Interviewer: The target is L-threonylcarbamoyladenylate synthase from a Chloroflexota bacterium.

Its sequence is: MAEIISQSDGQALDLAVGALKAGELVVYPTDTVYGLGAAAGNEEAVKRLFVAKGRSPWKAVPLLVADAMMATGVAEITPVAHKLMAALWPGALTIVMRRLDSYHSAALAGGDTVALRVPDHDFARDMIAALGEPVVGTSANRSGGRVAVSAAEAAFQFGEMVAVAVDGGRATGVESTILDITQGGGPVIVRDGAVTQEEIETALGRPLGAAGEKKEAAE

The starting minibinder is: MPSDEDREAFRRLARIIRDAAASSEDLLEDKDFSDRLFEQIADIEDADLRERLGLLYYEKLDEKRAQ

A model of the two together, with the target as the first chain:
Amino acid sequence: MAEIISQSDGQALDLAVGALKAGELVVYPTDTVYGLGAAAGNEEAVKRLFVAKGRSPWKAVPLLVADAMMATGVAEITPVAHKLMAALWPGALTIVMRRLDSYHSAALAGGDTVALRVPDHDFARDMIAALGEPVVGTSANRSGGRVAVSAAEAAFQFGEMVAVAVDGGRATGVESTILDITQGGGPVIVRDGAVTQEEIETALGRPLGAAGEKKEAAE
Amino acid sequence: MPSDEDREAFRRLARIIRDAAASSEDLLEDKDFSDRLFEQIADIEDADLRERLGLLYYEKLDEKRAQ
């Protein structure tokens, strides 16, 4: 039922963006895992995404942005955030930041923070840029299930709930690292992933050990 | 074809959603209630039944908020 189309097909970008603008769900490749996407500003599309995932509306999902400029319209960019973004974006680092008072999305589950990433994937960034707003960046699997490393696996899992699935080949299956920079004790890694603690410390110019302890992964 | 187990779970969870919506308390807006509900929905194998339950939840939540 979902239309599967290669990212190299000349119509792939227009079909994915058209579906997102219409409030439909899209499966798309990234540098980590396949994503399940909805336009972040479309409340009904986000609700459909949570239904498809079987995810409680109180469990926020991350957003992908096309570049650092788009991130400035979503979250407060502190000096710490700026260093991380400059060094590690595009890349497999998700940064939890305080959202701007002016920014709202059902994907944030009513919270005051937002998890953002610029994916290191040309099609994904082009799709988000052409959409003109953030896209939900949650893994393309049911909650608690295995991450999908192919468009076919992801599309099959969601059936008719996904309008378009973009095939970008096999994903690595290694999820992004999630770093929370909103805590009073400094940055805390809340999920280990593709970006190492050493890479984060190099970007910051200091160790994380004094800032706090790691937490159990949450999504 | 959904299994008998899935159909039974569907009917039970749909009733729970409707009862929560009819309650004088704001159960559908309660995080713990909603989290437990969606964990049970996720156990249903049939994707169509899961989708119908999720849509019912949001329908009832939206109706309650409009009052």
């Amino acid at each position: 039922m979902a239309e599967i189309i290669s990212q190299s097909d000349g119509q792939a970008l227009d079909l994915a963006v058209g579906a997102l603008k219409a409030g439909e769900l899209v499966v798309y490749p990234t540098d980590t895992v396949y994503g399940l996407g909805a336009a972040a500003g479309n409340e009904e599309a986000v609700k459909r995404l949570f239904v498809a995932k079987g995810r409680s509306p109180w469990k926020a999902v991350p957003l992908l942005v096309a570049d650092a400029m788009m991130a400035t319209g979503v979250a407060e960019i502190t000096p710490v955030a700026h260093k991380l973004m400059a060094a590690l974006w595009p890349g497999a680092l998700t940064i939890v930041m305080r959202r701007l008072d002016s920014y709202h999305s059902a994907a944030l589950a009513g919270g005051d923070t937002v998890a953002l990433r610029v994916p290191d994937h040309d099609f994904a960034r082009d799709m988000i840029a052409a959409l003109g707003e953030p896209v939900v960046g949650t893994s393309a699997n049911r909650s608690g299930g295995r991450v999908a490393v192919s468009a076919a696996e992801a599309a099959f899992q969601f059936g008719e709930m996904v309008a378009v699935a973009v095939d970008g080949g096999r994903a690595t299956g290694v999820e992004s690292t999630i770093l929370d920079i909103t805590q009073g004790g400094g940055p805390v890694i809340v999920r280990d992933g593709a970006v190492t603690q050493e890479e984060i410390e190099t970007a910051l110019g200091r160790p994380l050990g004094a800032a706090g302890e790691k937490k159990e992964a949450a999504e | 074809m959904p299994s008998d187990e899935d159909r039974e779970a569907f009917r039970r969870l749909a009733r729970i959603i409707r009862d929560a919506a009819a309650s004088s308390e704001d159960l559908l807006e309660d995080k713990d209630f909603s989290d437990r509900l969606f964990e049970q929905i996720a156990d249903i194998e049939d994707a169509d039944l899961r989708e119908r339950l999720g849509l019912l939840y949001y329908e009832k939540l939206d109706e309650k908020r409009a009052q």

Designer: Every structure and every statement about binding here comes from prediction, not measurement.

Interviewer: What does D43E do in the binder's second helix?

Designer: It ranks about the same. Neither acid keeps a steady contact with the target, and the starting sequence remains the working design.

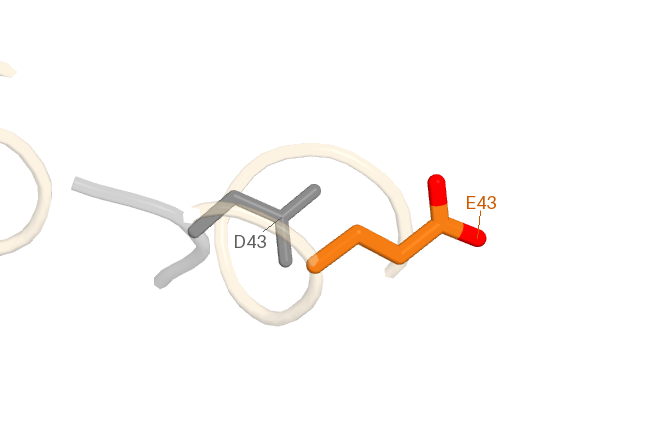
D43E has no target residue near enough to draw; close-ups show old side chains in gray, new ones in orange and target residues in blue. Each close-up shows one of several predicted models, with close polar atoms joined by dashes; only those that persist from model to model count as bonds in the text.

Interviewer: What about F38Q+E51W, spanning helices 2 and 3?

Designer: The pair ranks far lower and is dropped. F38 lies against the target's R55, S56 and P57, and E51 against its V51 and M161, but the variant cannot be placed reliably. Losing the ring at 38, adding bulk at 51, or both could be responsible.

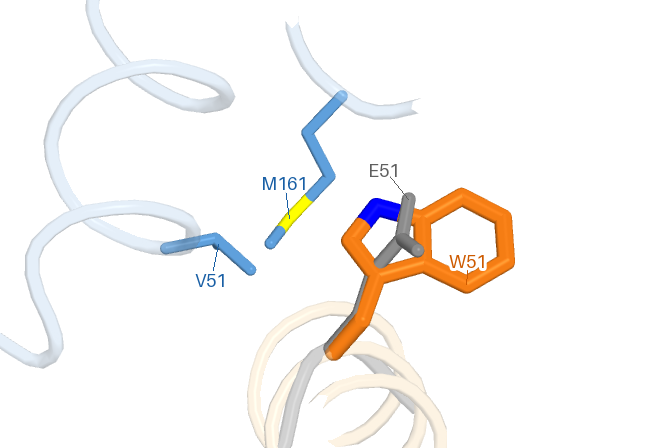
E51W is shown by target V51 and M161, with the variant overlaid on the earlier pose.

Interviewer: And S34V, in helix 2?

Designer: It is predicted to boost binding and joins the working design. Serine only grazes the target's S56 and W58, whereas valine rests against its P57 and W58. Those rings probably suit a nonpolar neighbor better than a hydroxyl. Contacts also shift elsewhere: binder A42 and A47 meet target G54 and F158, while binder D62 loses its salt bridge to target K47.

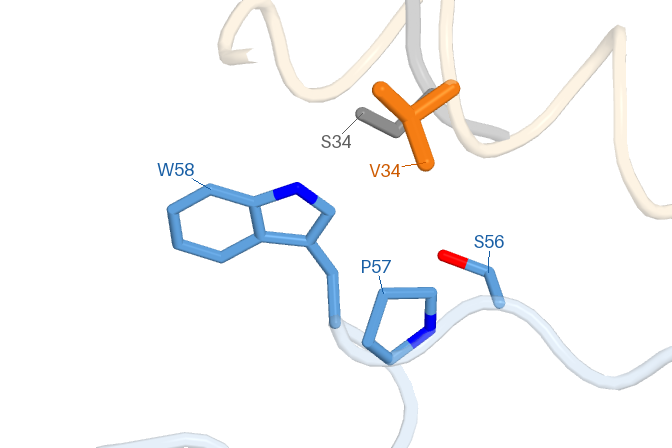
S34V appears beside target S56, P57 and W58.

Interviewer: How does L55Y fare in helix 3?

Designer: It ranks lower, so leucine stays. Tyrosine reaches target V51, where leucine had no steady contact. However, binder A42 and R50 lose hydrogen bonds to target R142 and A52, and binder A47 leaves target F158. Fitting the ring may displace the rest of the interface.

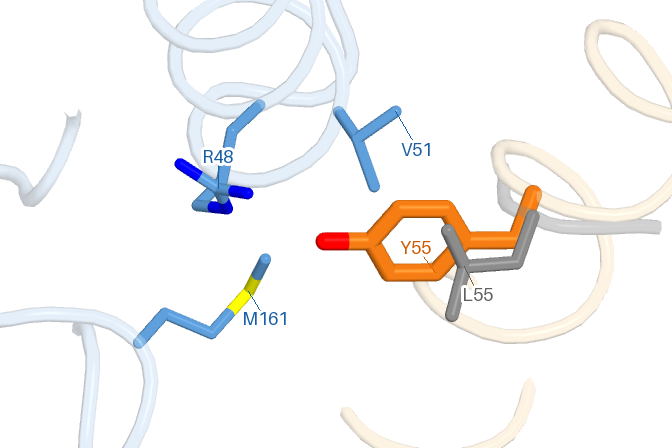
L55Y is drawn with target R48, V51 and M161.

Interviewer: What happens with the charge reversal E51R?

Designer: The ranking hardly moves, and glutamate stays. Both long side chains lie against the target's V51 and M161, suggesting that the sign of the charge matters little here.

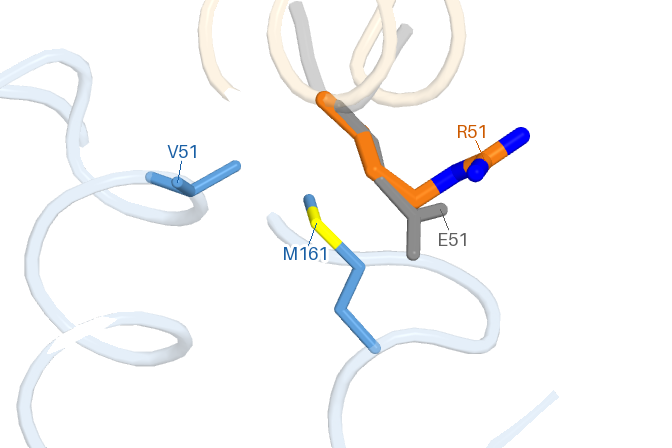
E51R sits beside target V51 and M161.

Interviewer: And K31F, in helix 2?

Designer: That is predicted to diminish binding and is set aside. Phenylalanine keeps lysine's contact with target W58 and adds target K59. Among several rearrangements, binder D35 trades its hydrogen bond to target S56 for a salt bridge to K59, which binder E39 loses. Disturbing these polar contacts may outweigh the added packing.

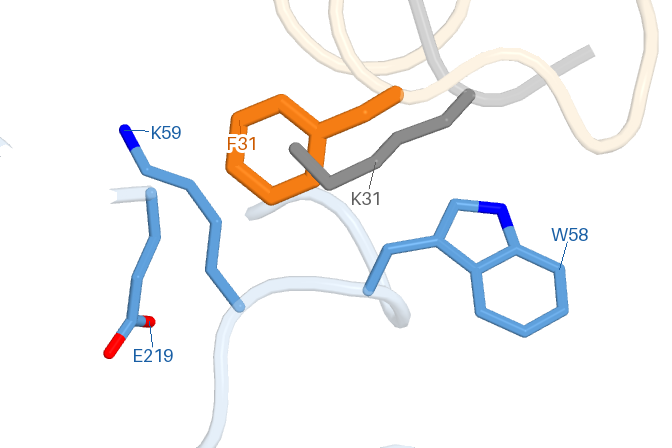
K31F is shown with target W58, K59 and E219.

Interviewer: What does E51A do?

Designer: It ranks far higher and is carried forward. Alanine still touches target M161 but gives up target V51, which binder L55 now meets. Binder R50 also settles against target G54. Since glutamate and arginine rank alike, this nonpolar patch probably prefers a small, uncharged residue to a long, charged one.

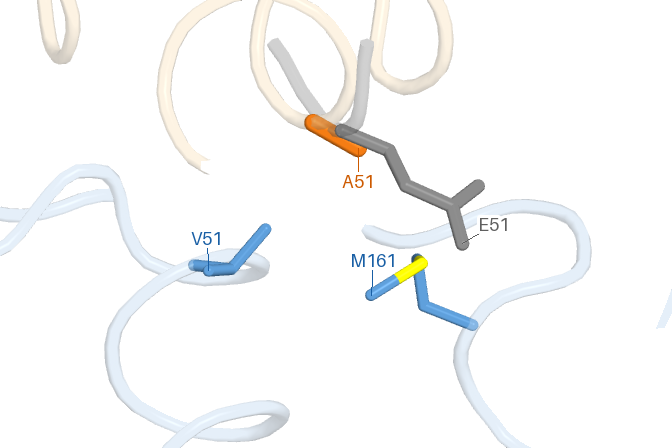
E51A appears with target V51 and M161.

Interviewer: How about V34L+R50A?

Designer: Together they are predicted to diminish binding sharply, so neither is kept. Leucine retains valine's partners. Alanine at 50, in helix 3, loses arginine's hydrogen bonds to the target backbone at A52 and Q157 and only brushes target R142. That loss is the likelier cause, although the mutations are not separated.

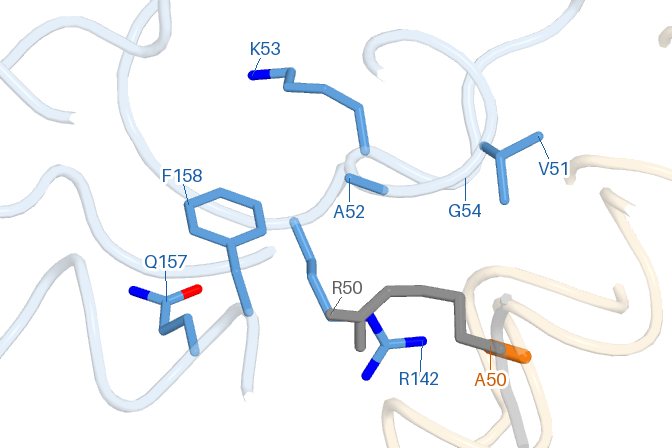
R50A is shown among target residues including A52, G54, R142 and Q157.

Interviewer: And K31E?

Designer: It ranks far lower, and lysine stays. Both residues touch target W58, and only the contact between binder R50 and target G54 disappears, which hardly explains so large a drop. An acid may be unfavorable here.

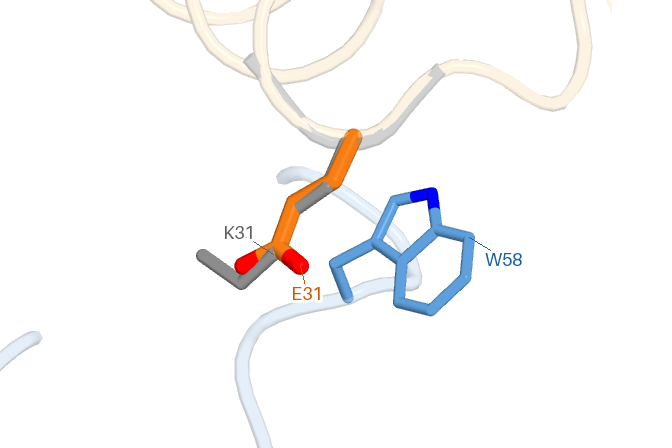
K31E is drawn beside target W58.

Interviewer: What comes of K31R+L55Y?

Designer: This variant ranks higher and becomes the working design. Arginine keeps the contact with target W58 and adds a hydrogen bond to its backbone. Tyrosine covers target M161 as well as V51. L55Y ranked lower earlier, so context matters: perhaps alanine at binder position 51, one helical turn away, now leaves room for the ring.

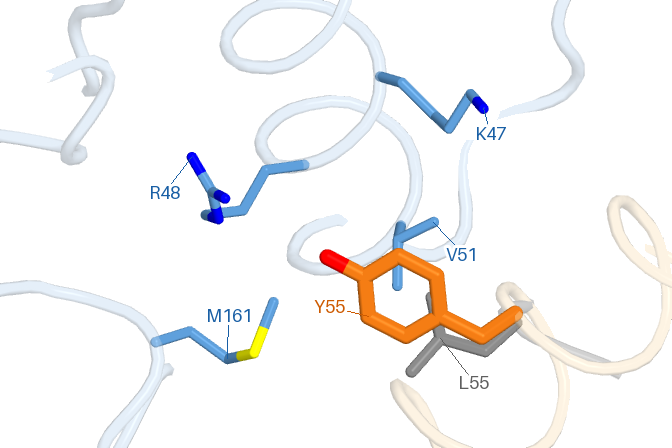
L55Y appears with target K47, R48, V51 and M161.

Interviewer: What about E39D+D43E, both in helix 2?

Designer: Predicted binding is essentially unchanged, and the pair is not adopted. D39 forms a salt bridge with target K59, which E39 only skims. Either acid at 43 stays at the fringe of target R142.

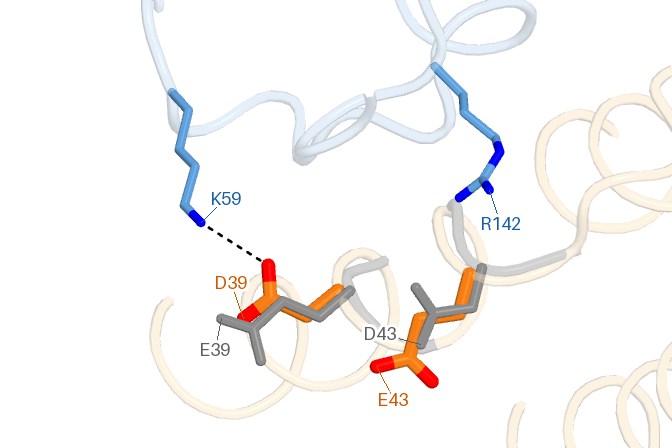
E39D+D43E is shown with target K59 and R142.

Interviewer: And E8R, in helix 1?

Designer: It ranks level with the working design, which stands. Neither side chain has a lasting target contact, so the charge probably has little to act on.

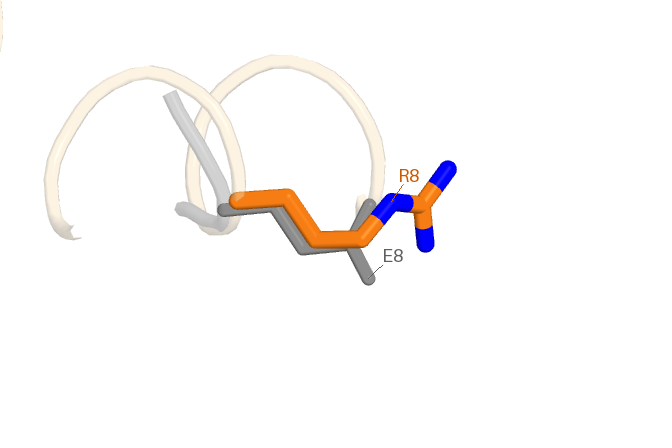
E8R is shown with no target residue close enough to draw.

Interviewer: What does the reversion Y55L do?

Designer: It is predicted to diminish binding, so tyrosine stays. Leucine holds on to target V51 but loses target M161. Because binder R31 is unchanged, this isolates a contribution from tyrosine, probably through spanning both nonpolar side chains.

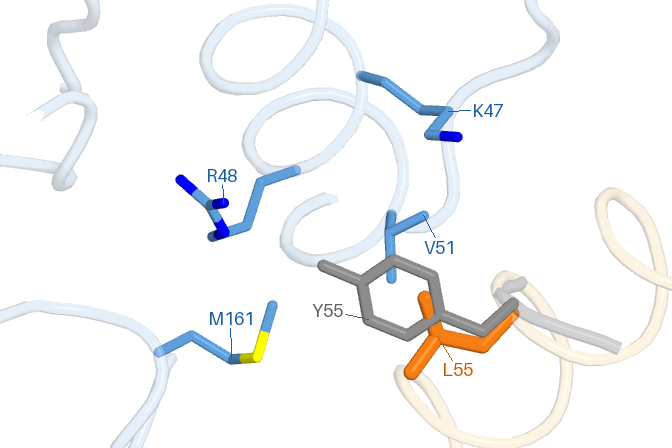
Y55L is drawn with target K47, R48, V51 and M161.

Interviewer: How does E39D fare alone?

Designer: It ranks about the same and is left out. The salt bridge to target K59 again replaces a glancing contact. Exposed charge pairs compete with water, which may explain the lack of benefit.

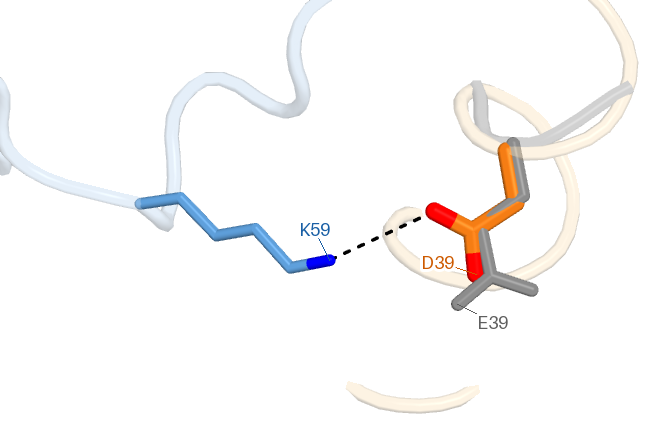
E39D appears beside target K59.

Interviewer: And D35A+Y57H?

Designer: That variant ranks far lower and is discarded. Binder D35 hydrogen-bonds to target S56, while binder Y57, in helix 3, scarcely reaches target P57. Losing the hydrogen bond is a plausible cause, but the variant has no dependable placement, and either mutation could contribute.

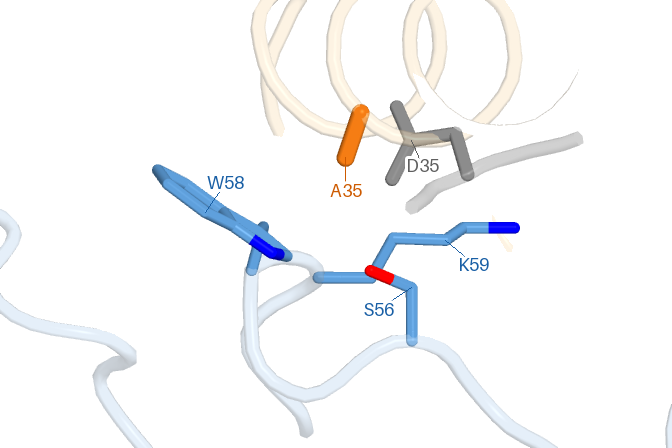
D35A is shown with target S56, W58 and K59.

Interviewer: What about A42G+D43E, in helix 2?

Designer: The ranking holds steady, as does the working design. Glycine loses alanine's packing against target G54 and S143 but keeps the backbone hydrogen bond to target R142, which needs no side chain. Position 43 remains marginal, while binder E45 gains a salt bridge to R142 that may compensate.

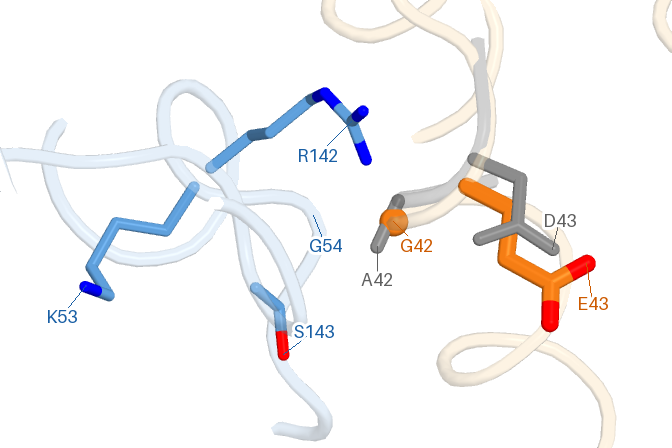
A42G+D43E is drawn with target K53, G54, R142 and S143.

Interviewer: How does D35N+Y58F compare?

Designer: It is predicted to diminish binding greatly and is not kept. Asparagine preserves the hydrogen bond to target S56 and also touches target K59. Phenylalanine, in helix 3, keeps the target's K47 and V51 and adds its P57. Farther away, binder A42 loses target G54 and R142, and binder A47 loses target F158. The binder may shift, but the local contacts do not explain the drop or single out either mutation.

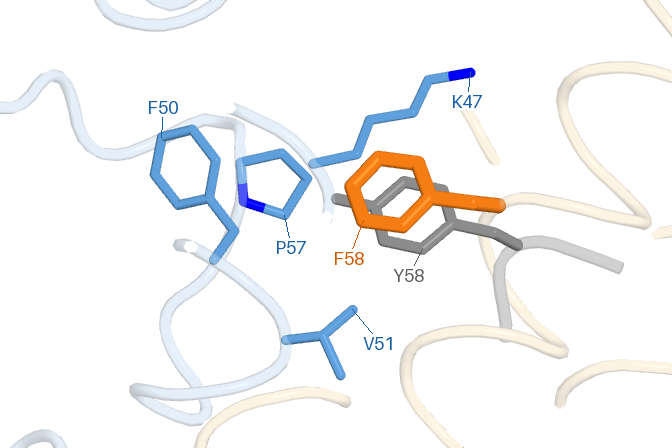
Y58F appears with target K47, F50, V51 and P57.

Interviewer: And D43E alone, on this working design?

Designer: It makes no appreciable difference to the ranking, so aspartate stays. Both acids make only passing contact with target R142.

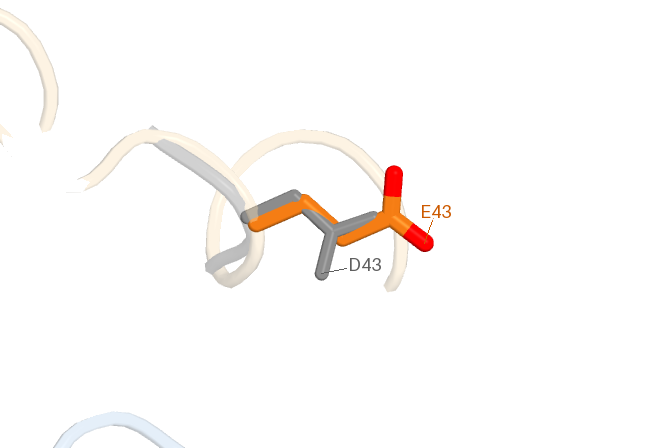
D43E is shown without target residues, none being near enough to draw.

Interviewer: Which design ranks highest overall?

Designer: The one carrying K31R+S34V+E51A+L55Y. It ranks far higher than the start, and its interface is predicted with confidence.

Its sequence is: MPSDEDREAFRRLARIIRDAAASSEDLLEDRDFVDRLFEQIADIEDADLRARLGYLYYEKLDEKRAQ

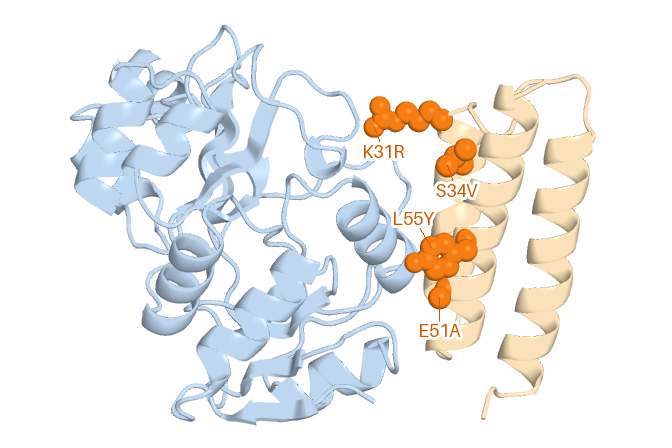
The final complex shows the target in pale blue, the binder in pale orange and side chains changed from the start as orange spheres.

Interviewer: What does this target want from a binder?

Designer: The predictions favor nonpolar packing supported by hydrogen bonds. Along the target loop from G54 to W58, helix 2 supplies a compact hydrophobe at V34, an aromatic ring at F38, and hydrogen bonds from R31 and D35. The binder's backbone at 42 holds target R142.

On helix 3, they favor a small alanine at 51 and, with that and R31 in place, tyrosine at 55 across target V51 and M161. Binder R50 bonds to the target backbone at A52 and Q157, binder A47 meets target F158, and binder Y58 covers target K47 and V51. Keeping D35, F38, R50 and Y58 looks prudent, though each is changed only as part of a pair.

The predictions argue against glutamate or phenylalanine at 31, long charged residues at 51, and tyrosine at 55 alongside E51 and K31. Swapping acids at 39 or 43, or reversing the charge at 8, brings no predicted gain.